The target is the redox-sensing transcriptional repressor Rex from Planctomycetota.

Target sequence: MRYRRIPDETVRRLPIYLRGLMVSADHGREHISSQALADFVGVQSWQIRKDFSYFGDFGTRGVGYHIEKLAREIKRILRLDVIRKAVLVGVGDLGSALLSYPGFGGYGLDIVAAFDIDPQKIGAVINGVCVEDSSRIDTLRDRGVSLAIVAVPRTAAQSTIDRLAQVGIRGILNFAPCKVIAPHRVKVISLDIAMELARLPYYMPAGGAGEHPLAGRSSRHRAS

Starting minibinder: SDDDDLIVLLMFLLDILSALRKKAEKEQKKNGNSEEIKKFIKFIKKQEEKVGEMLAEYIKKRMQ

Computed backbone of the complex, before any changes:
């Protein structure tokens, strides 16, 4: 019963706890104390213990929390234990930065293709993702893709959303800086943060030295 | 479900925002506390909170 009734404030912190656990696992740690996780996520250790008390018995006195077991439970609660295919539309400055971001492979998102109209970009492979002609968006109907990230210019945003809805995309993260309309069956999250996110390459050091890299995808080095 | 699919996208976004903030905080400590970097860090923190609230809403629907 209590397991199903996790307080909103606890739920709000689960994503950042999961990030702390995943980073710790990448560094080879098997257990983490509530204090060490609290230091990573910027909360008090008593808050960690209170939050995790809603999940049952994951802590061992004197040892801490088993990282993999706790991360697996948080992923199950967040429904991140199932791989979901996404595509990216618009391979401009933001789109290419998103594709090149050394993401965290434990969160269940798999970007399987990108789309653009620019002939100079079509056929390129960015971080293992092929850039296809946007005319091929219609092929998504048969490719098992339910998610899209939209990073197109304002003028192309509504037509892009319309096409994605027609081919069975049900969830869209939209960075185009305009209001868009979608059928009720299609959930669109719009955030006007494209200019800030386009600064990712500026803030990402080359080579990954002196950072705590995420699993297998954080080889970029620091600028310091 | 559709709400579960959005959680995946929001987690991806939250990870990017958090990484961006931490790198900006390192630059702030290293190169000084300019008004531009302060405003940038504050803006990213606000977006992390907004994404966190969206995540809470979608997860809450499953947990009744």
């Amino acid at each position: 019963m209590r397991y199903r009734r996790i307080p909103d404030e606890t739920v709000r912190r689960l994503p950042i706890y999961l990030r702390g656990l995943m980073v710790s696992a990448d560094h080879g740690r098997e257990h983490i104390s509530s204090q060490a996780l609290a230091d990573f996520v910027g909360v008090q250790s008593w808050q960690i213990r209170k939050d995790f008390s809603y999940f049952g018995d994951f802590g061992t006195r004197g040892v801490g929390y088993h990282i993999e077991k706790l991360a697996r439970e948080i992923k199950r609660i967040l429904r991140l234990d199932v791989i979901r295919k996404a595509v990216l539309v618009g391979v401009g400055d933001l789109g290419s930065a998103l594709l090149s971001y050394p993401g965290f492979g434990g969160y269940g998102l798999d970007i399987v293709a990108a789309f653009d109209i620019d002939p100079q970009k079509i056929g390129a492979v960015i971080n293992g993702v092929c850039v296809e002609d946007s005319s091929r968006i219609d092929t998504l109907r048969d490719r098992g893709v339910s998610l899209a990230i939209v990073a197109v210019p304002r003028t192309a945003a509504q037509s892009t959303i319309d096409r994605l809805a027609q081919v069975g995309i049900r969830g869209i993260l939209n960075f185009a800086p305009c209001k868009v309309i979608a059928p009720h069956r299609v959930k669109v999250i719009s955030l006007d943060i494209a200019m800030e996110l386009a600064r990712l390459p500026y803030y990402m050091p080359a080579g990954g030295a002196g950072e705590h890299p995420l699993a297998g995808r954080s080889s970029r080095h620091r600028a310091s | 479900s559709d709400d579960d699919d959005l959680i995946v996208l929001l987690m991806f976004l939250l990870d990017i925002l958090s990484a961006l903030r931490k790198k900006a905080e390192k630059e702030q400590k290293k190169n000084g506390n300019s008004e531009e970097i302060k405003k940038f860090i504050k803006f990213i923190k606000k977006q992390e909170e907004k994404v966190g609230e969206m995540l809470a809403e979608y997860i809450k629907k499953r947990m009744q």

All structures and binding outcomes here are computed predictions, not experimental measurements.

## Design 1

The binder's aspartate 4 is swapped to serine and isoleucine 37 to methionine. Asp4 forms a salt bridge with target Arg79, and Ile37 rests against target Tyr203. The predicted call is no difference. Both replacements only graze the target, suggesting that the original contacts are dispensable. The starting design remains the current lead.

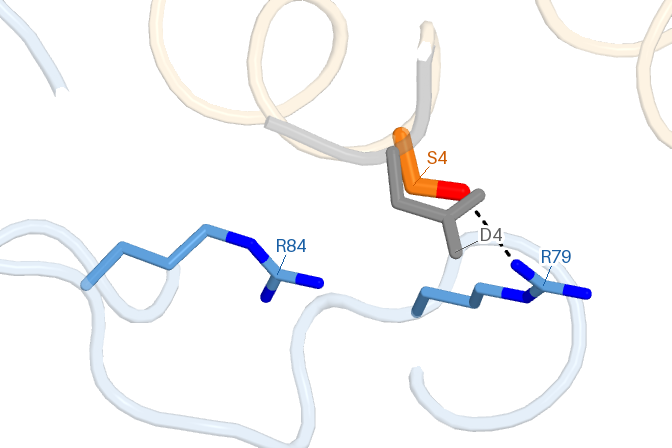
Aspartate 4 to serine, with the old side chain gray, the new one orange, and target Arg79 and Arg84 blue. Throughout, dashed lines are the polar contacts of just the one model drawn; some don't hold up in repeat predictions, and the text doesn't count them.

## Design 2

Leucine 9 changes to isoleucine and alanine 24 to methionine. Leu9 sits among target Leu109, Leu147, Ile149 and Ile172, while Ala24 meets target Tyr203. This variant is predicted to engage the target less strongly than the current lead. Met24 keeps its partner, but Ile9 contacts only target Leu147 and Leu173, and binder Leu13 loses its hydrophobic contacts. Branching nearer the backbone may disturb this patch, though neither swap is tested alone.

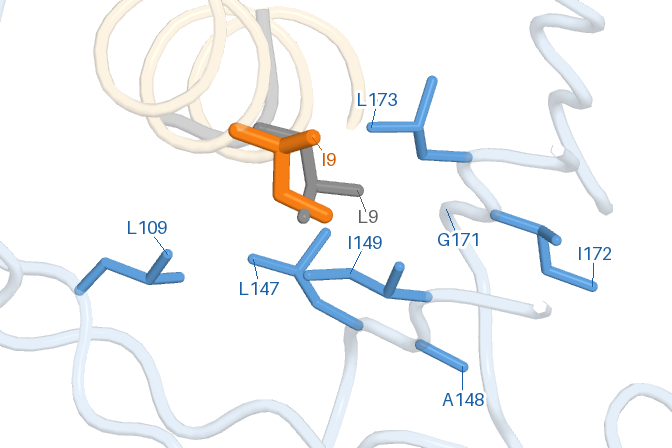
Leucine 9 to isoleucine, with target Leu109, Leu147, Ile149, Ile172 and Leu173.

## Design 3

Isoleucine 7, which skims target Leu78 and Leu80, goes to valine, and glutamine 47, against target Ile193, to asparagine. In the prediction, the pair appears neutral and is not kept. Both shorter side chains retain the same neighbors, which may explain the tolerance.

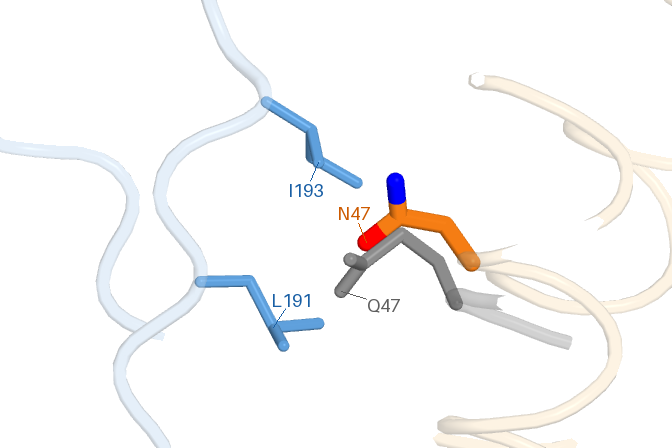
Glutamine 47 to asparagine, with target Leu191 and Ile193.

## Design 4

In the binder's second helix, glycine 52 changes to serine and glutamate 53 to methionine. Both originals scarcely reach target Arg12. After these swaps, the binder is expected to bind as before, so the lead stands. Ser52 brushes target Ile16 and Met53 finds no lasting partner, so probably little new surface is buried.

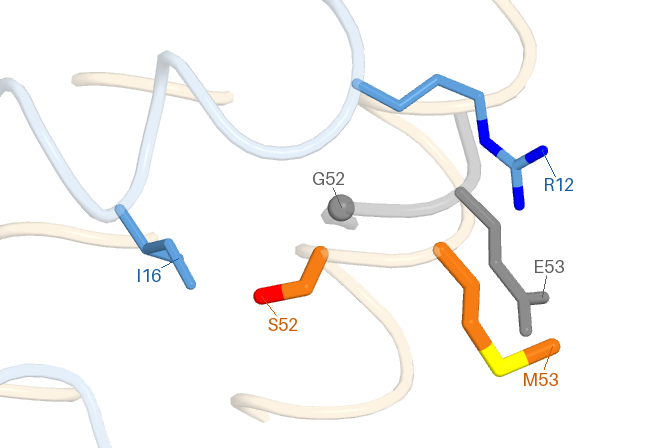
Glycine 52 to serine and glutamate 53 to methionine, with target Arg12 and Ile16.

## Design 5

Leucine 20 goes to tyrosine and isoleucine 37 to glutamate. Both originals touch target Tyr203, and Leu20 also meets target Leu197 and Leu200. As modeled, the pair appears to impair binding. Tyr20 keeps Leu200 and reaches target Pro213 and Leu214, while Glu37 makes no stable contact. Both positions lose Tyr203, as does binder Phe40, so poorer coverage of that ring is a plausible cause.

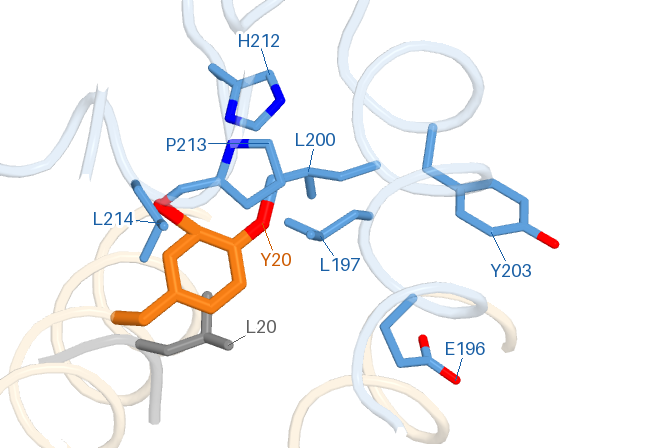
Leucine 20 to tyrosine, with target Leu197, Leu200, Tyr203, Pro213 and Leu214.

## Design 6

Leucine 10, against target Ile189, changes to phenylalanine, and glutamate 27, against target Tyr203, to lysine. The computed result is parity with the current lead, which stays. Both contacts persist and Lys27 hydrogen-bonds to target Tyr202, but salt bridges lost elsewhere may offset the addition.

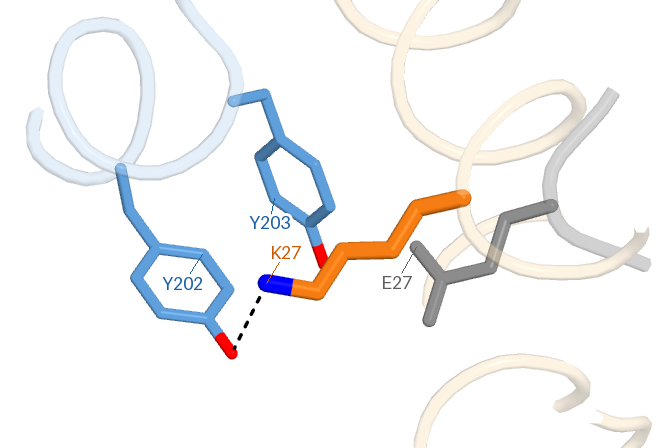
Glutamate 27 to lysine, with target Tyr202 and Tyr203.

## Design 7

Isoleucine 16, touching target Tyr101 and Leu200, goes to tryptophan, and glutamine 47, on target Ile193, to leucine. The predicted call is no difference, and neither is kept. Leu47 stays on Ile193, while Trp16 spreads across target Leu94, Leu98, Tyr101, Ile193 and Leu197. The site seems to accommodate a large ring, but the contacts do not explain why no gain follows.

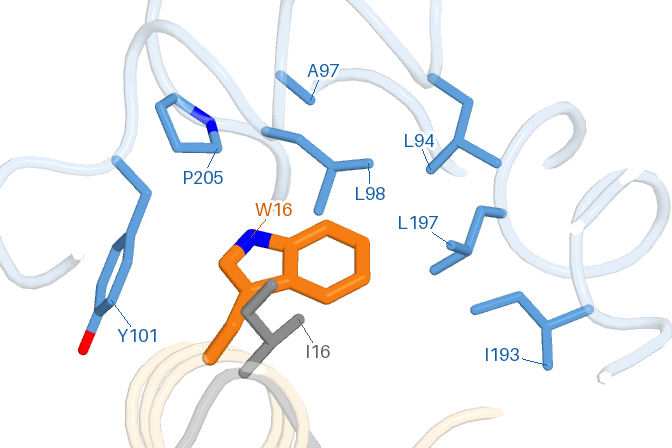
Isoleucine 16 to tryptophan, with target Leu94, Leu98, Tyr101, Ile193 and Leu197.

## Design 8

Methionine 11 changes to isoleucine and lysine 23 to phenylalanine. Met11 lies among target Pro15, Leu80 and Tyr107, and Lys23 along target Tyr203 and Met204. The variant is predicted to engage less strongly than the current lead. Both positions keep these partners, and Ile11 adds target Leu78, which binder Ile59 loses. A branched side chain may fit less easily than flexible methionine, although Phe23 could also be responsible.

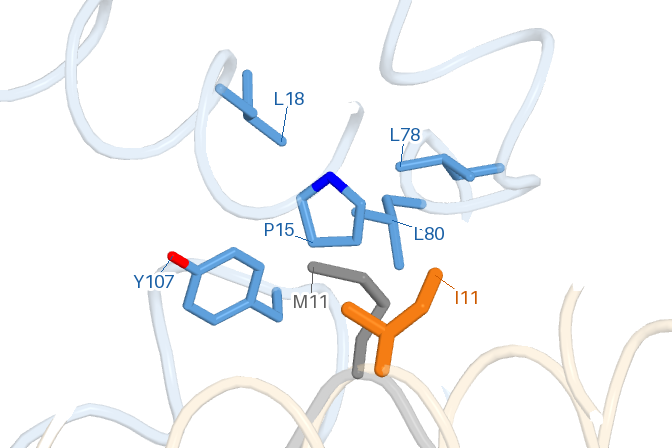
Methionine 11 to isoleucine, with target Pro15, Leu78, Leu80 and Tyr107.

## Design 9

The binder's phenylalanine 40 goes to leucine and arginine 62 to isoleucine. Phe40 touches target Glu196, Arg199 and Tyr203; Arg62 hydrogen-bonds to the target's Ile77 backbone and lies against its Leu78 and Arg79. By the computation, the swaps appear neutral, leaving the lead unchanged. Leu40 loses Arg199. Ile62 removes a positive charge beside Arg79 but gives up the Ile77 bond, so the effects may cancel.

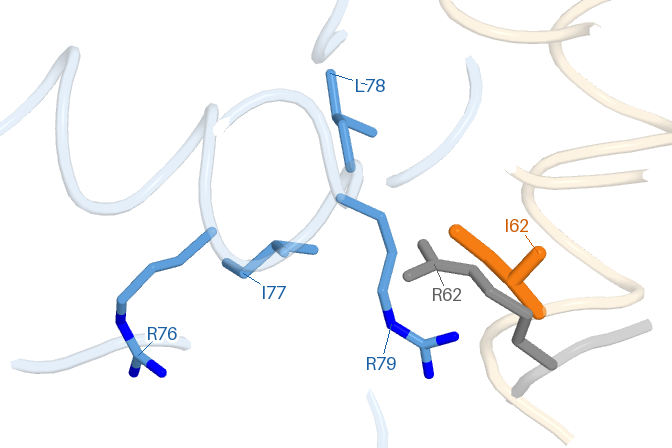
Arginine 62 to isoleucine, with target Ile77, Leu78 and Arg79.

## Design 10

Glycine 52, just within reach of target Arg12, changes to serine, and methionine 54, on target Ile189, to isoleucine. Afterward, the binder is expected to bind as before, and the lead stands. Ser52 again only brushes target Ile16, and Ile54 retains Ile189, apparently an even hydrophobic exchange.

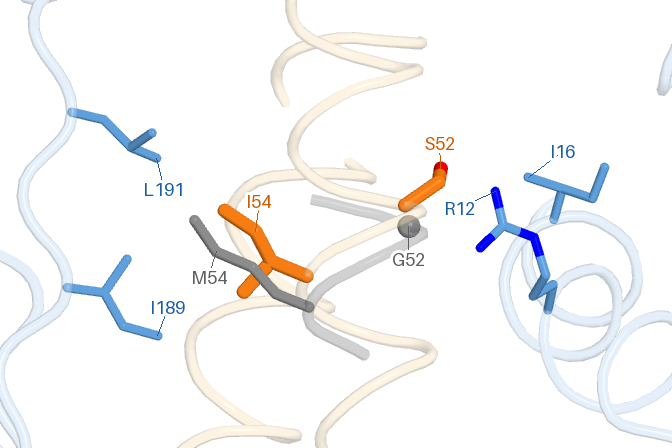
Methionine 54 to isoleucine and glycine 52 to serine, with target Arg12, Ile16, Ile189 and Leu191.

## Design 11

Isoleucine 7 goes to valine and lysine 22 to glutamate. Ile7 skims target Leu78 and Leu80, and Lys22 hydrogen-bonds to the backbone of target Phe40. As modeled, the pair appears to enhance binding, and this design becomes the current lead. Glu22 forms a salt bridge with target Arg19, which loses its hydrogen bond to binder Ser18. Val7 remains peripheral and brings no evident gain in Design 3, so the new charge pairing is the likelier explanation, though it is not tested alone.

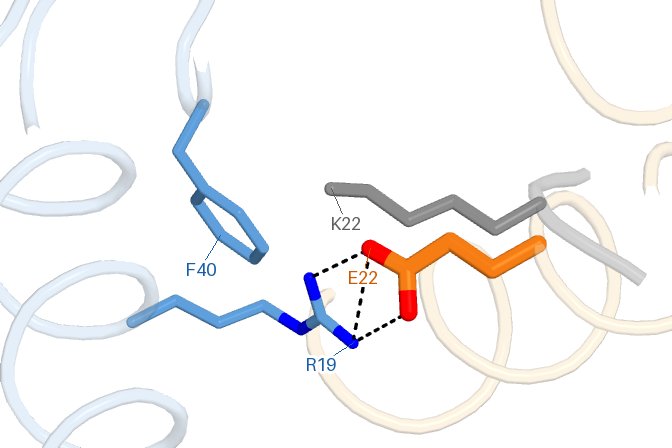
Lysine 22 to glutamate, with target Arg19 and Phe40.

## Design 12

Lysine 30 changes to alanine and glutamate 36 to glutamine. In the current lead, Lys30 has no regular target partner, while Glu36 pairs with target Arg199 and touches target Tyr203. Predicted binding is on a par with the lead, so neither swap is kept. Neither replacement holds a contact, suggesting that this salt bridge contributes little.

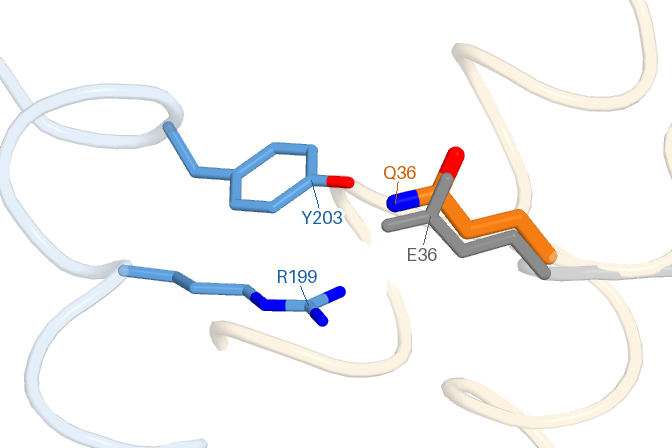
Glutamate 36 to glutamine, with target Arg199 and Tyr203.

## Design 13

Lysine 23, now against target Met204, goes to glutamine, and binder phenylalanine 40, against target Glu196 and Tyr203, to alanine. The predicted call is no difference, and the lead stays. Gln23 retains Met204, while Ala40 hardly reaches Glu196. The ring seems dispensable, though new contacts from binder Leu17 and Gln47 may compensate.

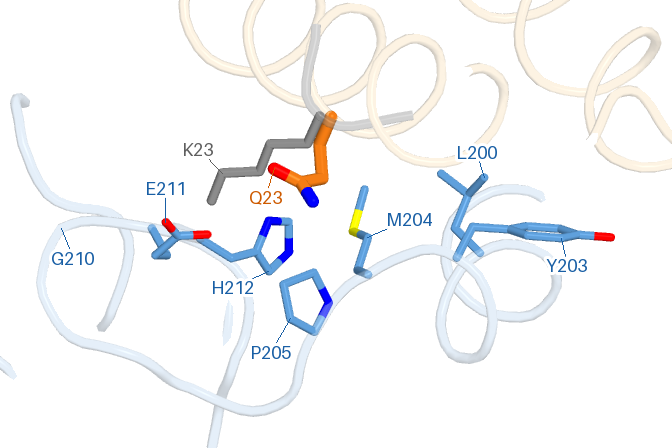
Lysine 23 to glutamine, with target Leu200, Tyr203 and Met204.

## Design 14

Valine 8 changes to alanine and glycine 52 to leucine. Val8 touches target Leu80, Arg84 and Leu109, whereas Gly52 has no consistent partner. The variant is predicted to engage more strongly than the current lead, and replaces it. Ala8 makes only glancing contact, but Leu52 settles on target Pro15 and Ile16. Leucine plausibly covers a hydrophobic patch that serine is too small to fill. Both replacements also favor a helix, and their contributions cannot be separated.

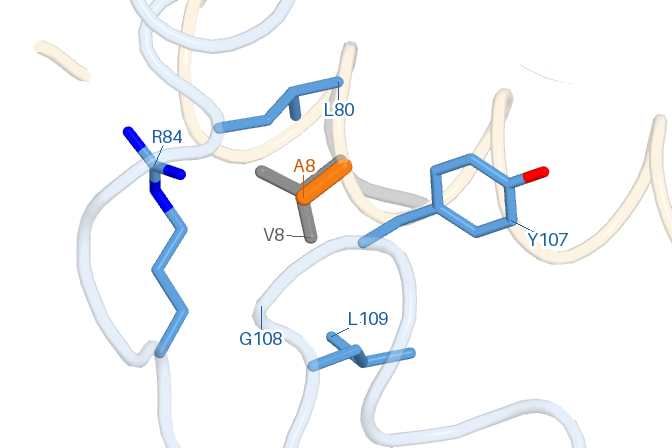
Valine 8 to alanine, with target Leu80, Arg84, Tyr107 and Leu109.

## Design 15

Leucine 14, on target Pro15, goes to tyrosine, and isoleucine 44, on target Glu196, to valine. In the prediction, the swaps appear neutral and are not carried forward. Tyr14 shifts to target Ile16 and Arg19, perhaps balancing the contact that the shorter Val44 loses.

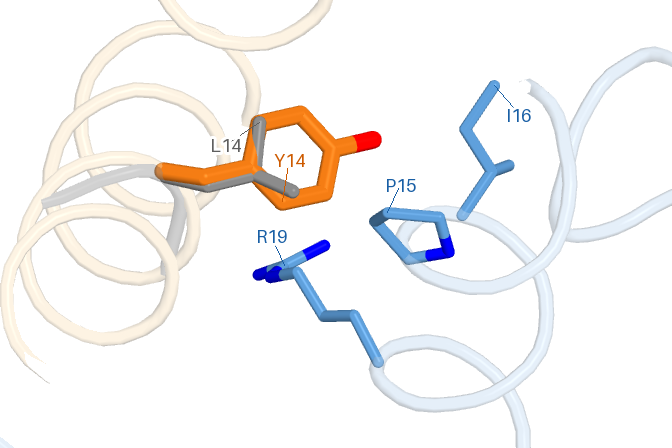
Leucine 14 to tyrosine, with target Pro15, Ile16 and Arg19.

## Design 16

Methionine 11 changes to lysine and alanine 19 to phenylalanine. Met11 contacts target Pro15, Leu80 and Tyr107, and Ala19 grazes target Arg19 and Tyr101. After these swaps, the binder is expected to bind more loosely than the current lead. Lys11 trades Tyr107 for target Leu18, while Phe19 reaches target Tyr101, Pro102, Leu200, Tyr203 and Met204. Placing a charge among nonpolar residues may be costly, or the added ring may shift the helix.

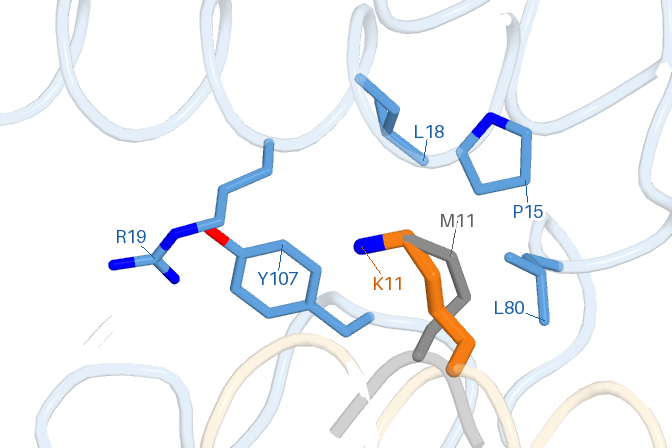
Methionine 11 to lysine, with target Pro15, Leu18, Leu80 and Tyr107.

## What the predictions favor

Design 14 is the best overall, with a confidently modeled interface and better predicted binding than the start. It carries isoleucine 7 to valine, valine 8 to alanine, lysine 22 to glutamate and glycine 52 to leucine.

Final sequence: SDDDDLVALLMFLLDILSALREKAEKEQKKNGNSEEIKKFIKFIKKQEEKVLEMLAEYIKKRMQ

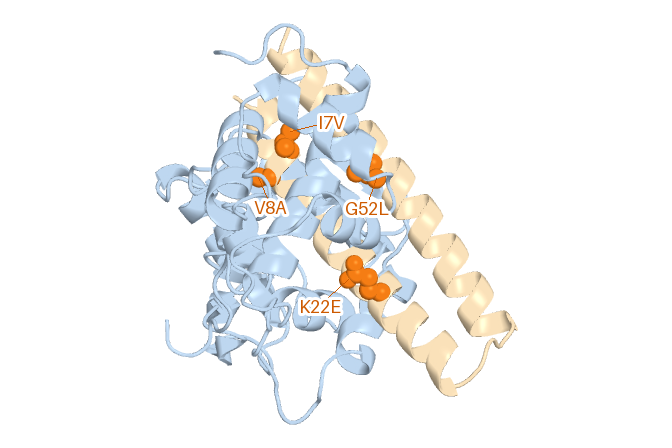
The final complex, with the target pale blue, the binder pale orange and the changed side chains as orange spheres.

The predictions favor a hydrophobic face on the binder's first helix, built around Leu9, Met11, Phe12, Leu13, Ile16 and Leu20. Acidic side chains complement the target's arginines, notably binder Asp15 and Glu22 at target Arg19. On the second helix, a leucine at 52 covering target Pro15 and Ile16 is favored together with a small residue at 8 on the first.

Binder positions 4, 27, 36, 40 and 47 tolerate the swaps tried. The changes to avoid, each judged only as part of a pair, are isoleucine at 9, isoleucine or lysine at 11, and tyrosine at 20. Extra aromatic contacts do not by themselves promise tighter predicted binding.